A glutamate on an exposed helix, its negative charge set beside nonpolar side chains, is the landmark of this site on a bacterial ArsR regulatory protein. The binder is a nanobody, numbered sequentially along its chain. All structures here are computed, and each reported effect rests on a model's assessment of the interface, with nothing measured.

Target sequence: MKKDYELLNKLKALSDGTRLEIVALLIEKKMCVCELSKILNMSQPRVSRHLKILTDSGILDYEKTAQKVFYSVKRKDPLNEKFFKIIKGERREKRKNKNSICLC

Starting nanobody: QVQLVESGGGSVQAGGSLRLSCVASGDTSSTKIMGWFRQAPGKEREGVAALITGNGNTYYADSVKGRFTVSLDNAKNTVYLQMNSLKPEDTALYYCAAILFLRGLSLHYDDADYWGQGTQVTVSA

Modelled complex:
Amino acid sequence: MKKDYELLNKLKALSDGTRLEIVALLIEKKMCVCELSKILNMSQPRVSRHLKILTDSGILDYEKTAQKVFYSVKRKDPLNEKFFKIIKGERREKRKNKNSICLC
Amino acid sequence: QVQLVESGGGSVQAGGSLRLSCVASGDTSSTKIMGWFRQAPGKEREGVAALITGNGNTYYADSVKGRFTVSLDNAKNTVYLQMNSLKPEDTALYYCAAILFLRGLSLHYDDADYWGQGTQVTVSA
């Protein structure tokens, strides 16, 4: 009932390639719209729309720090953690950053 | 559905320069990142440089920053790796890779969707 409604809303929010990419990035660190815009090669208004959808579904949180709004994945949510595990994948979860290029 | 062909490898003395090319063909419109990776004998493949195709932003491994430059020629669908101040430790088989989907902030060889055949770079002391 309520659990089924929550699952449906989160699935709808995640049924988009860009929003899956946003979550994959935010799993690793909190980011502002400007940072996401650069990595995604997408206008800030478009990124903000995706962030609102993800926030309204309870997948993301945000906080104000200095003069910027930073978005992060919402932890302490058992359903979210299951989605984050799927999105990150087991191989990527266990690998180290050695031999990698940082997109930071 | 993306084909990648590297060229420009060869032998050079330390301190020398080489420019690698990677010609992309097929359905390249969905490629988000073009990357250069390298693999020395007995070592794991490592990231060298990456470029976001839509805006041209570039990223580099610490070991090559200031020496290597990745660039894109959209008209030729060709990604270049300019390698200057080459060192013996740069000796490796160099691969071009296409990444269609962002899977995180660290770009690893497991993230590549398509690979070229590789071109050998040998740097002698």

That glutamate, the target's Glu21, forms a salt bridge with the binder's Lys32. The binder's CDR3 loop runs past it, over the target's Leu25 and Glu28, to Arg92, Arg95 and the C-terminal tail. All mutations are in the binder, and each trial is compared with the working design, the best so far.

The first trial changes asparagine 55 to phenylalanine, leucine 102 to glutamate and arginine 103 to glutamate, and predicted affinity falls sharply. The model cannot place this variant reliably. In CDR3, Leu102 had rested against the target's Glu21, Ile39 and Leu40, a setting likely to resist a negative charge. In CDR2, phenylalanine cannot reproduce Asn55's hydrogen bond to the target's Lys38 backbone.

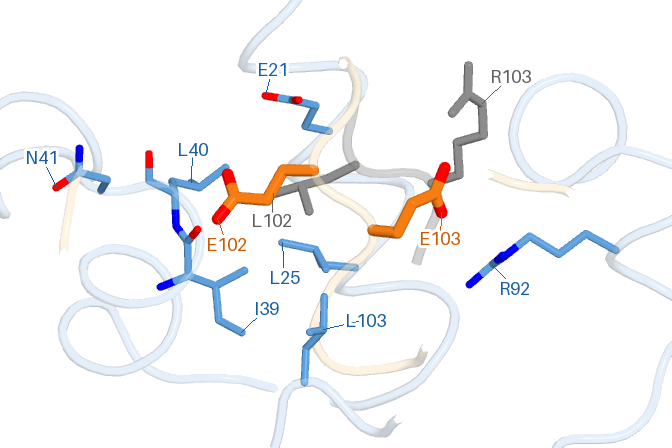
Leucine 102 and arginine 103 to glutamate, overlaid on the earlier pose near target Glu21, Ile39 and Arg92, with old side chains gray, new ones orange and target residues blue. Each close-up shows one of several predicted models, with close polar atoms joined by dashes; some don't hold up in repeat predictions, and the text doesn't count them.

Mutating asparagine 57 to tryptophan and glycine 104 to serine is predicted to stabilize the complex. Both original residues only grazed the target. Trp57, in CDR2, now lies against the target's Lys38, while Ser104, in CDR3, hydrogen-bonds to its Glu28. Either gain may offset the contacts lost by nearby CDR3 residues. This becomes the working design.

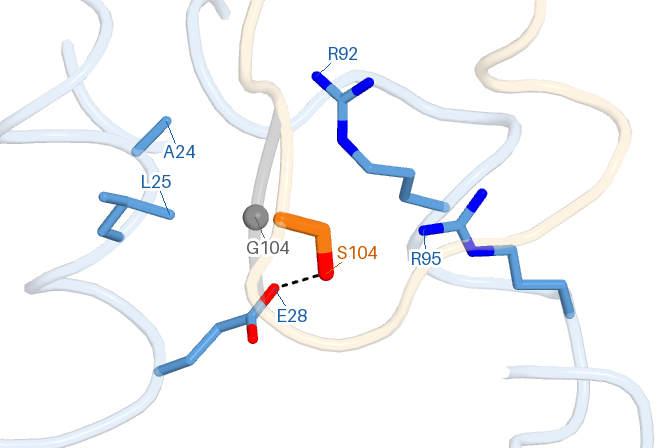
Glycine 104 to serine, with target Leu25, Glu28 and Arg92.

With leucine 102 to isoleucine, arginine 103 to phenylalanine and serine 106 to glutamate, predicted binding is stronger. The binder's Arg103 had sat close to the target's Arg92, like charge against like. Phe103 removes that pairing and covers the target's Leu20, Glu21 and Ala24, a plausible source of the gain. Ile102 touches less than leucine did but keeps its backbone bond to Glu21. Glu106 retains hydrogen bonds to the target's Arg95 backbone and Ser100, and lies along Asn97 and Cys102. All three mutations are carried forward.

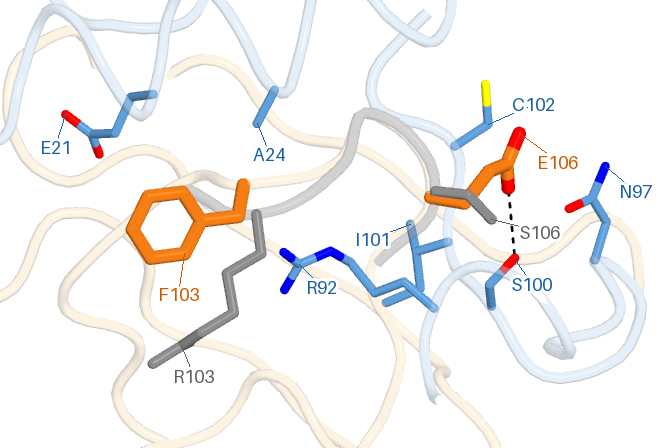
Arginine 103 to phenylalanine and serine 106 to glutamate, with target Glu21, Ala24, Asn97 and Ser100.

Phenylalanine 101 to proline, together with leucine 107 to lysine, is predicted to destabilize the complex severely. No dependable pose emerges. Proline may constrain CDR3 where Phe101 met the target's Glu21, and lysine brings a charge where Leu107 lay against the target's nonpolar Leu103.

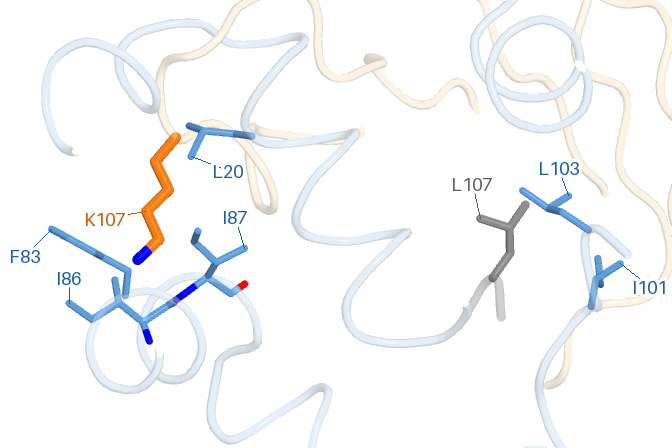
Leucine 107 to lysine, overlaid on the earlier pose near target Ile101 and Leu103.

Predicted affinity falls when leucine 105 goes to phenylalanine and glutamate 106 to valine. Phe105 keeps leucine's contacts with the target's Leu25, Lys29 and Met31 and extends to Ile39. Val106, however, hardly reaches the tail, and the hydrogen bonds to the target's Arg95 and Ser100 disappear. That loss may outweigh the wider packing, so the working design stands.

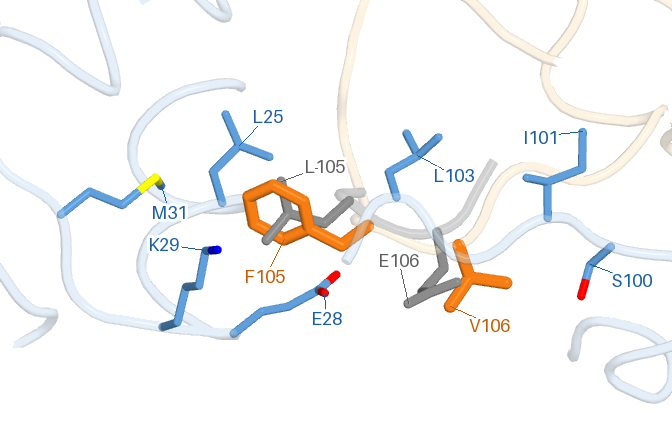
Leucine 105 to phenylalanine and glutamate 106 to valine, with target Leu25, Met31 and Ser100.

The next trial pairs serine 104 to aspartate with leucine 105 to phenylalanine, and predicted binding is much weaker. Asp104 gains a salt bridge to the target's Arg95 but puts a negative charge beside Glu28, serine's former partner. Phe105 also loses the backbone bond to Glu28. Repulsion is a reasonable suspect, although the phenylalanine may share the blame.

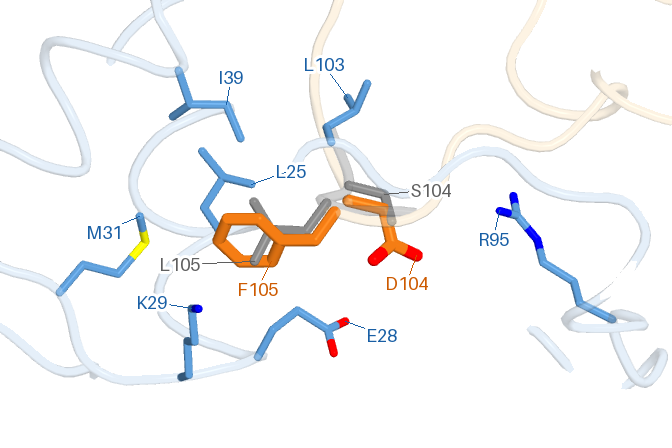
Serine 104 to aspartate and leucine 105 to phenylalanine, with target Leu25, Glu28 and Arg95.

Alanine 50 to aspartate, leucine 100 to valine and serine 104 to threonine bring a large drop in predicted affinity. The pose is too uncertain to read. Ala50, in CDR2, had touched the target's Ile101, a poor neighbor for a carboxylate. Threonine keeps serine's hydroxyl, but its branch, like valine's, could disturb CDR3.

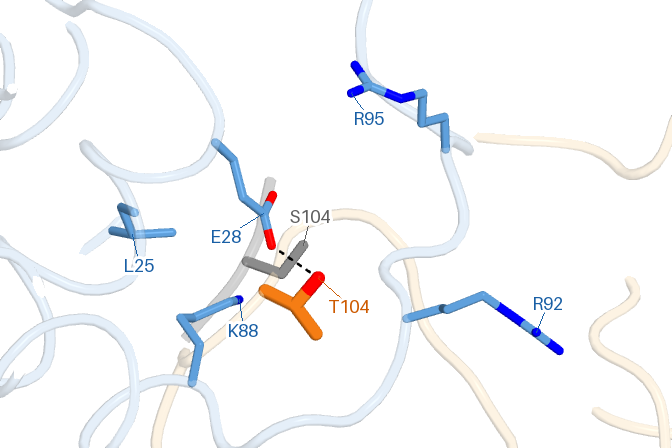
Serine 104 to threonine, with target Leu25, Glu28 and Arg92.

Changing leucine 100 to proline and leucine 105 to glutamate is predicted to destabilize the complex greatly. Again the binder has no reliable placement. Leu100 scarcely met the target, so proline would probably act through loop shape. Glu105 would bring charge into the target's patch of Leu25 and Met31, close to the acidic Glu28.

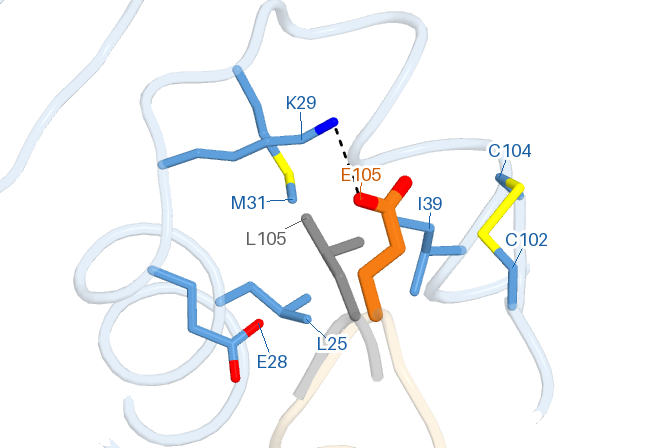
Leucine 105 to glutamate, with target Leu25, Glu28 and Met31.

When lysine 32 and phenylalanine 101 each become arginine, predicted affinity rises. Arg32, in CDR1, preserves the salt bridge to the target's Glu21 and adds a hydrogen bond to its Leu40 backbone. Arg101 supplies another salt bridge to Glu21 and reaches Gly17. Arginine's long chain and broad charged tip let it pack and pair at once, which may explain the gain. Both mutations join the working design.

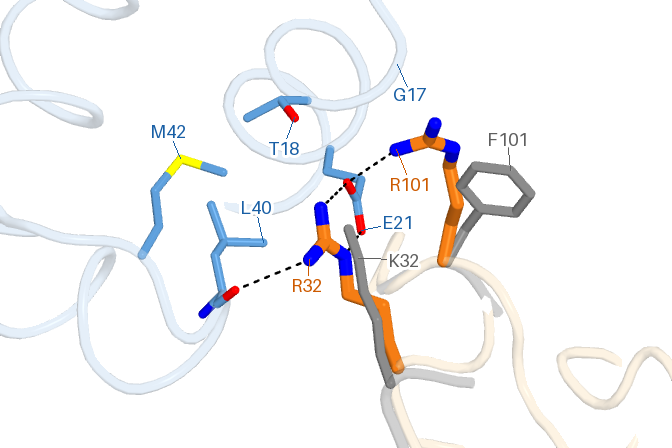
Lysine 32 and phenylalanine 101 to arginine, with target Gly17, Glu21 and Leu40.

Tyrosine 59 to aspartate with leucine 105 to glutamate makes predicted binding far weaker. The model settles on no trustworthy arrangement. Tyr59, in CDR2, had covered the target's Leu103, so both mutations put acids against nonpolar surface. Glu105 has now accompanied a large loss with different partners, which implicates it without isolating it.

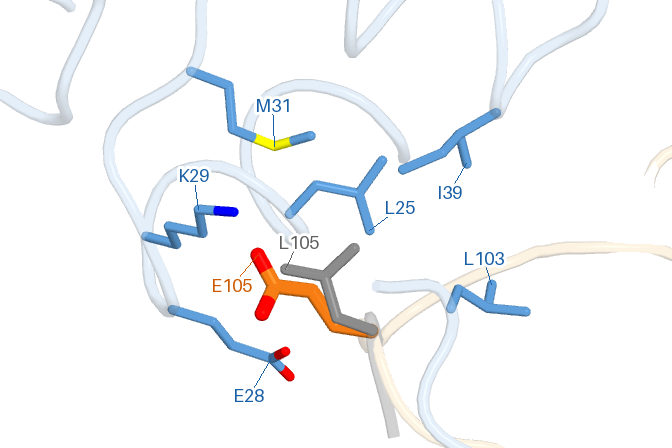
Leucine 105 to glutamate, overlaid on the earlier pose near target Leu25, Glu28 and Met31.

Predicted affinity drops steeply with tyrosine 59 to proline and serine 104 to tryptophan. Pro59 touches the target's Ile101 in place of Leu103. Trp104 gives up the hydrogen bond to Glu28 and leans on the target's Lys88 and Arg92. The binder's Ile33, Ile52 and Asn55 also lose packing, suggesting that the fit loosens well beyond the mutations.

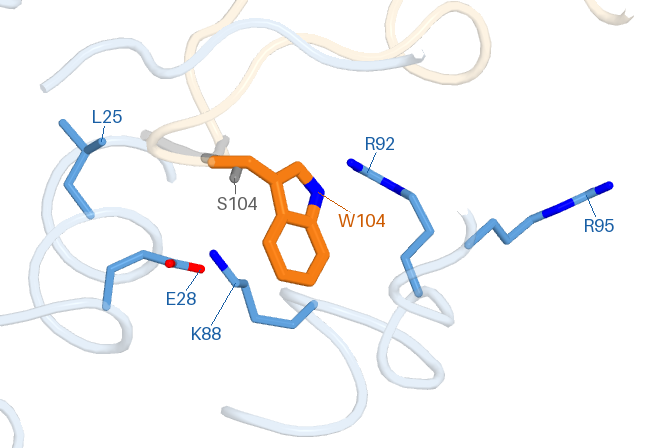
Serine 104 to tryptophan, with target Glu28, Lys88 and Arg92.

Together, asparagine 55 to glutamine, phenylalanine 103 to tyrosine and histidine 108 to aspartate are predicted to destabilize the complex markedly. The binder shifts, and its framework residues Glu44 and Glu46 leave the target's Asn99. Gln55 trades the bond to the target's Lys38 backbone for one to Asn41, and Tyr103 loses contact with Arg92. Asp108 forms no salt bridge to the target's Arg95, against which histidine had rested: opposite charges need suitable geometry to pair.

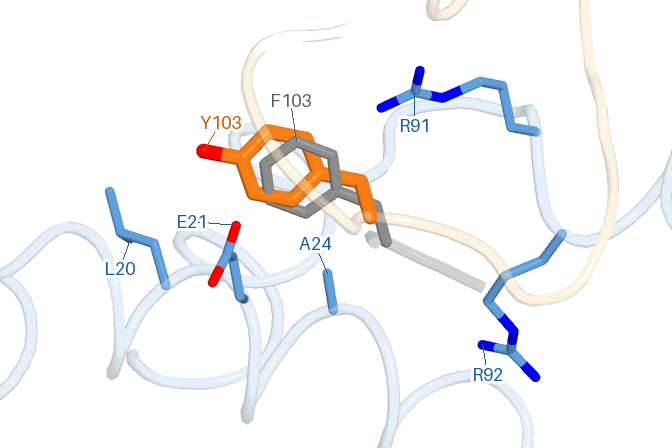
Phenylalanine 103 to tyrosine, with target Leu20, Glu21, Ala24 and Arg92.

For asparagine 55 to glutamate plus arginine 101 to asparagine, predicted binding is much weaker. With no credible pose, only the old contacts offer clues. Asn101 cannot form a salt bridge with the target's Glu21, and a charged Glu55 cannot donate a hydrogen bond to the target's Lys38 backbone.

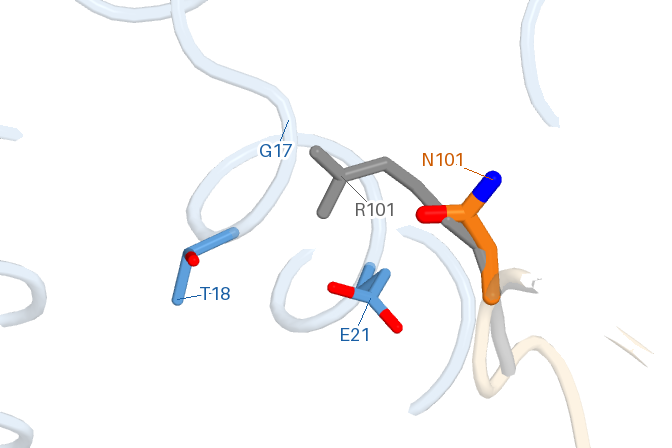
Arginine 101 to asparagine, overlaid on the earlier pose near target Gly17, Thr18 and Glu21.

A trial of arginine 32 to tyrosine, tyrosine 59 to methionine and histidine 108 to phenylalanine lowers predicted affinity greatly. Tyr32 hydrogen-bonds to the target's backbone from Ile39 to Asn41, while Met59 and Phe108 spread along its tail. Yet position 32 loses its salt bridge to Glu21, and the binder's Glu44 and Gly47 lose their bonds to the target's Asn99. Broader contact apparently cannot replace these specific pairings.

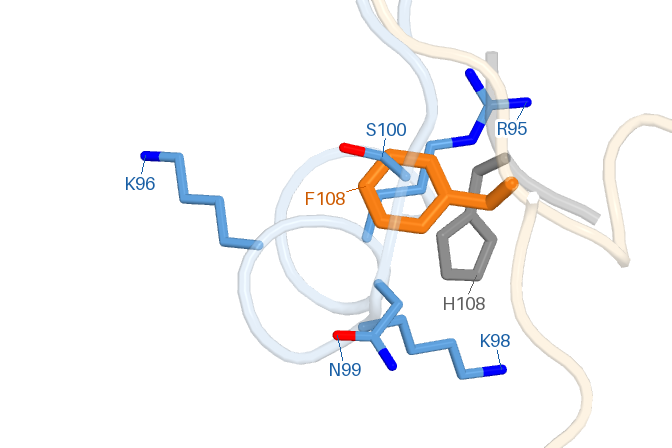
Histidine 108 to phenylalanine, with target Arg95, Lys98, Asn99 and Ser100.

Isoleucine 52 to arginine and leucine 105 to proline are predicted to destabilize the complex heavily. The variant finds no secure pose. Ile52, in CDR2, had met the target's Ile39, an unlikely home for a charge. Proline lacks the backbone NH that may serve Leu105's bonds to the target's Glu28 and Leu103.

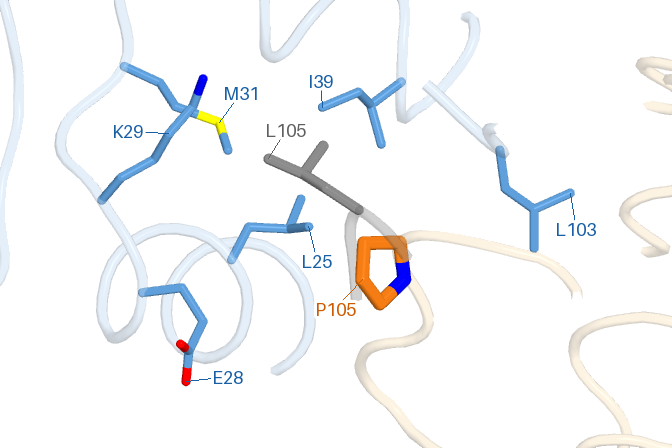
Leucine 105 to proline, with target Leu25, Glu28, Met31 and Leu103.

Predicted binding is weaker after threonine 58 to alanine, serine 104 to glycine and glutamate 106 to aspartate. Position 58 has no consistent target contact either way. Gly104 forfeits the hydrogen bond to the target's Glu28, and Asp106, with glutamate's charge but less length, only brushes the tail. The original serine also made hydrogen bonds from position 106, so geometry may matter more there than charge.

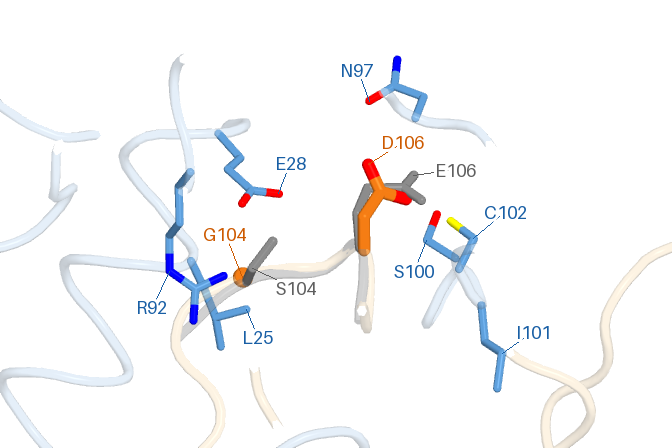
Serine 104 to glycine and glutamate 106 to aspartate, with target Glu28, Asn97 and Ser100.

With isoleucine 102 to asparagine and serine 104 to leucine, predicted affinity falls a long way. The model gives no firm placement. Asparagine probably suits the target's Ile39 poorly, and leucine has no hydroxyl to offer its Glu28.

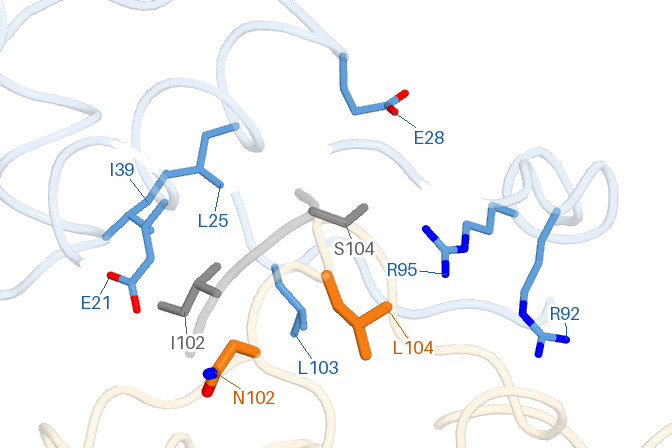
Isoleucine 102 to asparagine and serine 104 to leucine, with target Glu21, Glu28 and Ile39.

The best design overall is the working design, which carries the new Arg32, Trp57, Arg101, Ile102, Phe103, Ser104 and Glu106. Its interface is modelled with confidence, and its predicted binding is far stronger than the starting nanobody's.

Final sequence: QVQLVESGGGSVQAGGSLRLSCVASGDTSSTRIMGWFRQAPGKEREGVAALITGNGWTYYADSVKGRFTVSLDNAKNTVYLQMNSLKPEDTALYYCAAILRIFSLELHYDDADYWGQGTQVTVSA

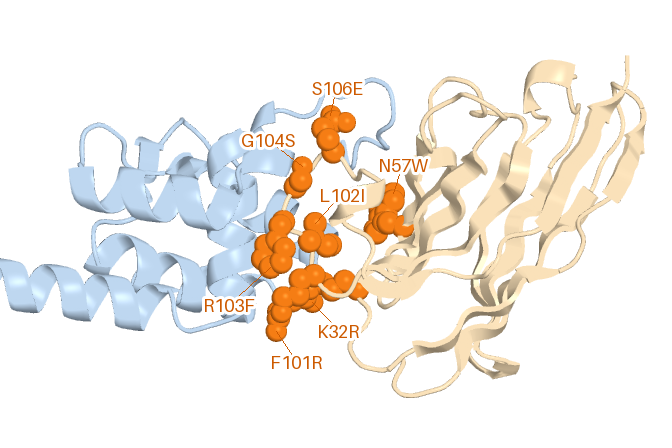
The whole final complex, with the target pale blue, the binder pale orange and the side chains that differ from the start as orange spheres.

Because mutations came in groups, each position's preference is an inference. The predictions favor arginines at binder positions 32 and 101, paired with the target's Glu21. They favor nonpolar residues over the helices: isoleucine at 52 and isoleucine or leucine at 102 against Ile39, phenylalanine at 103 over Leu20 and Ala24, and leucine at 105 against Leu25 and Met31. Among these, position 104 does best as serine, bonded to Glu28. At the edge, the binder's Asn55 and Trp57 hold the target's Lys38.

Along the target's tail, the predictions favor keeping the binder's Glu106 bonded to Ser100, Tyr59 and Leu107 against Leu103, and the framework bonded to Asn99, with His108 and Asp111 meeting Arg95. They disfavor charges on the nonpolar patches, acid or bulk at 104, prolines in the contacting loops, and extra packing bought at the cost of a salt bridge or hydrogen bond.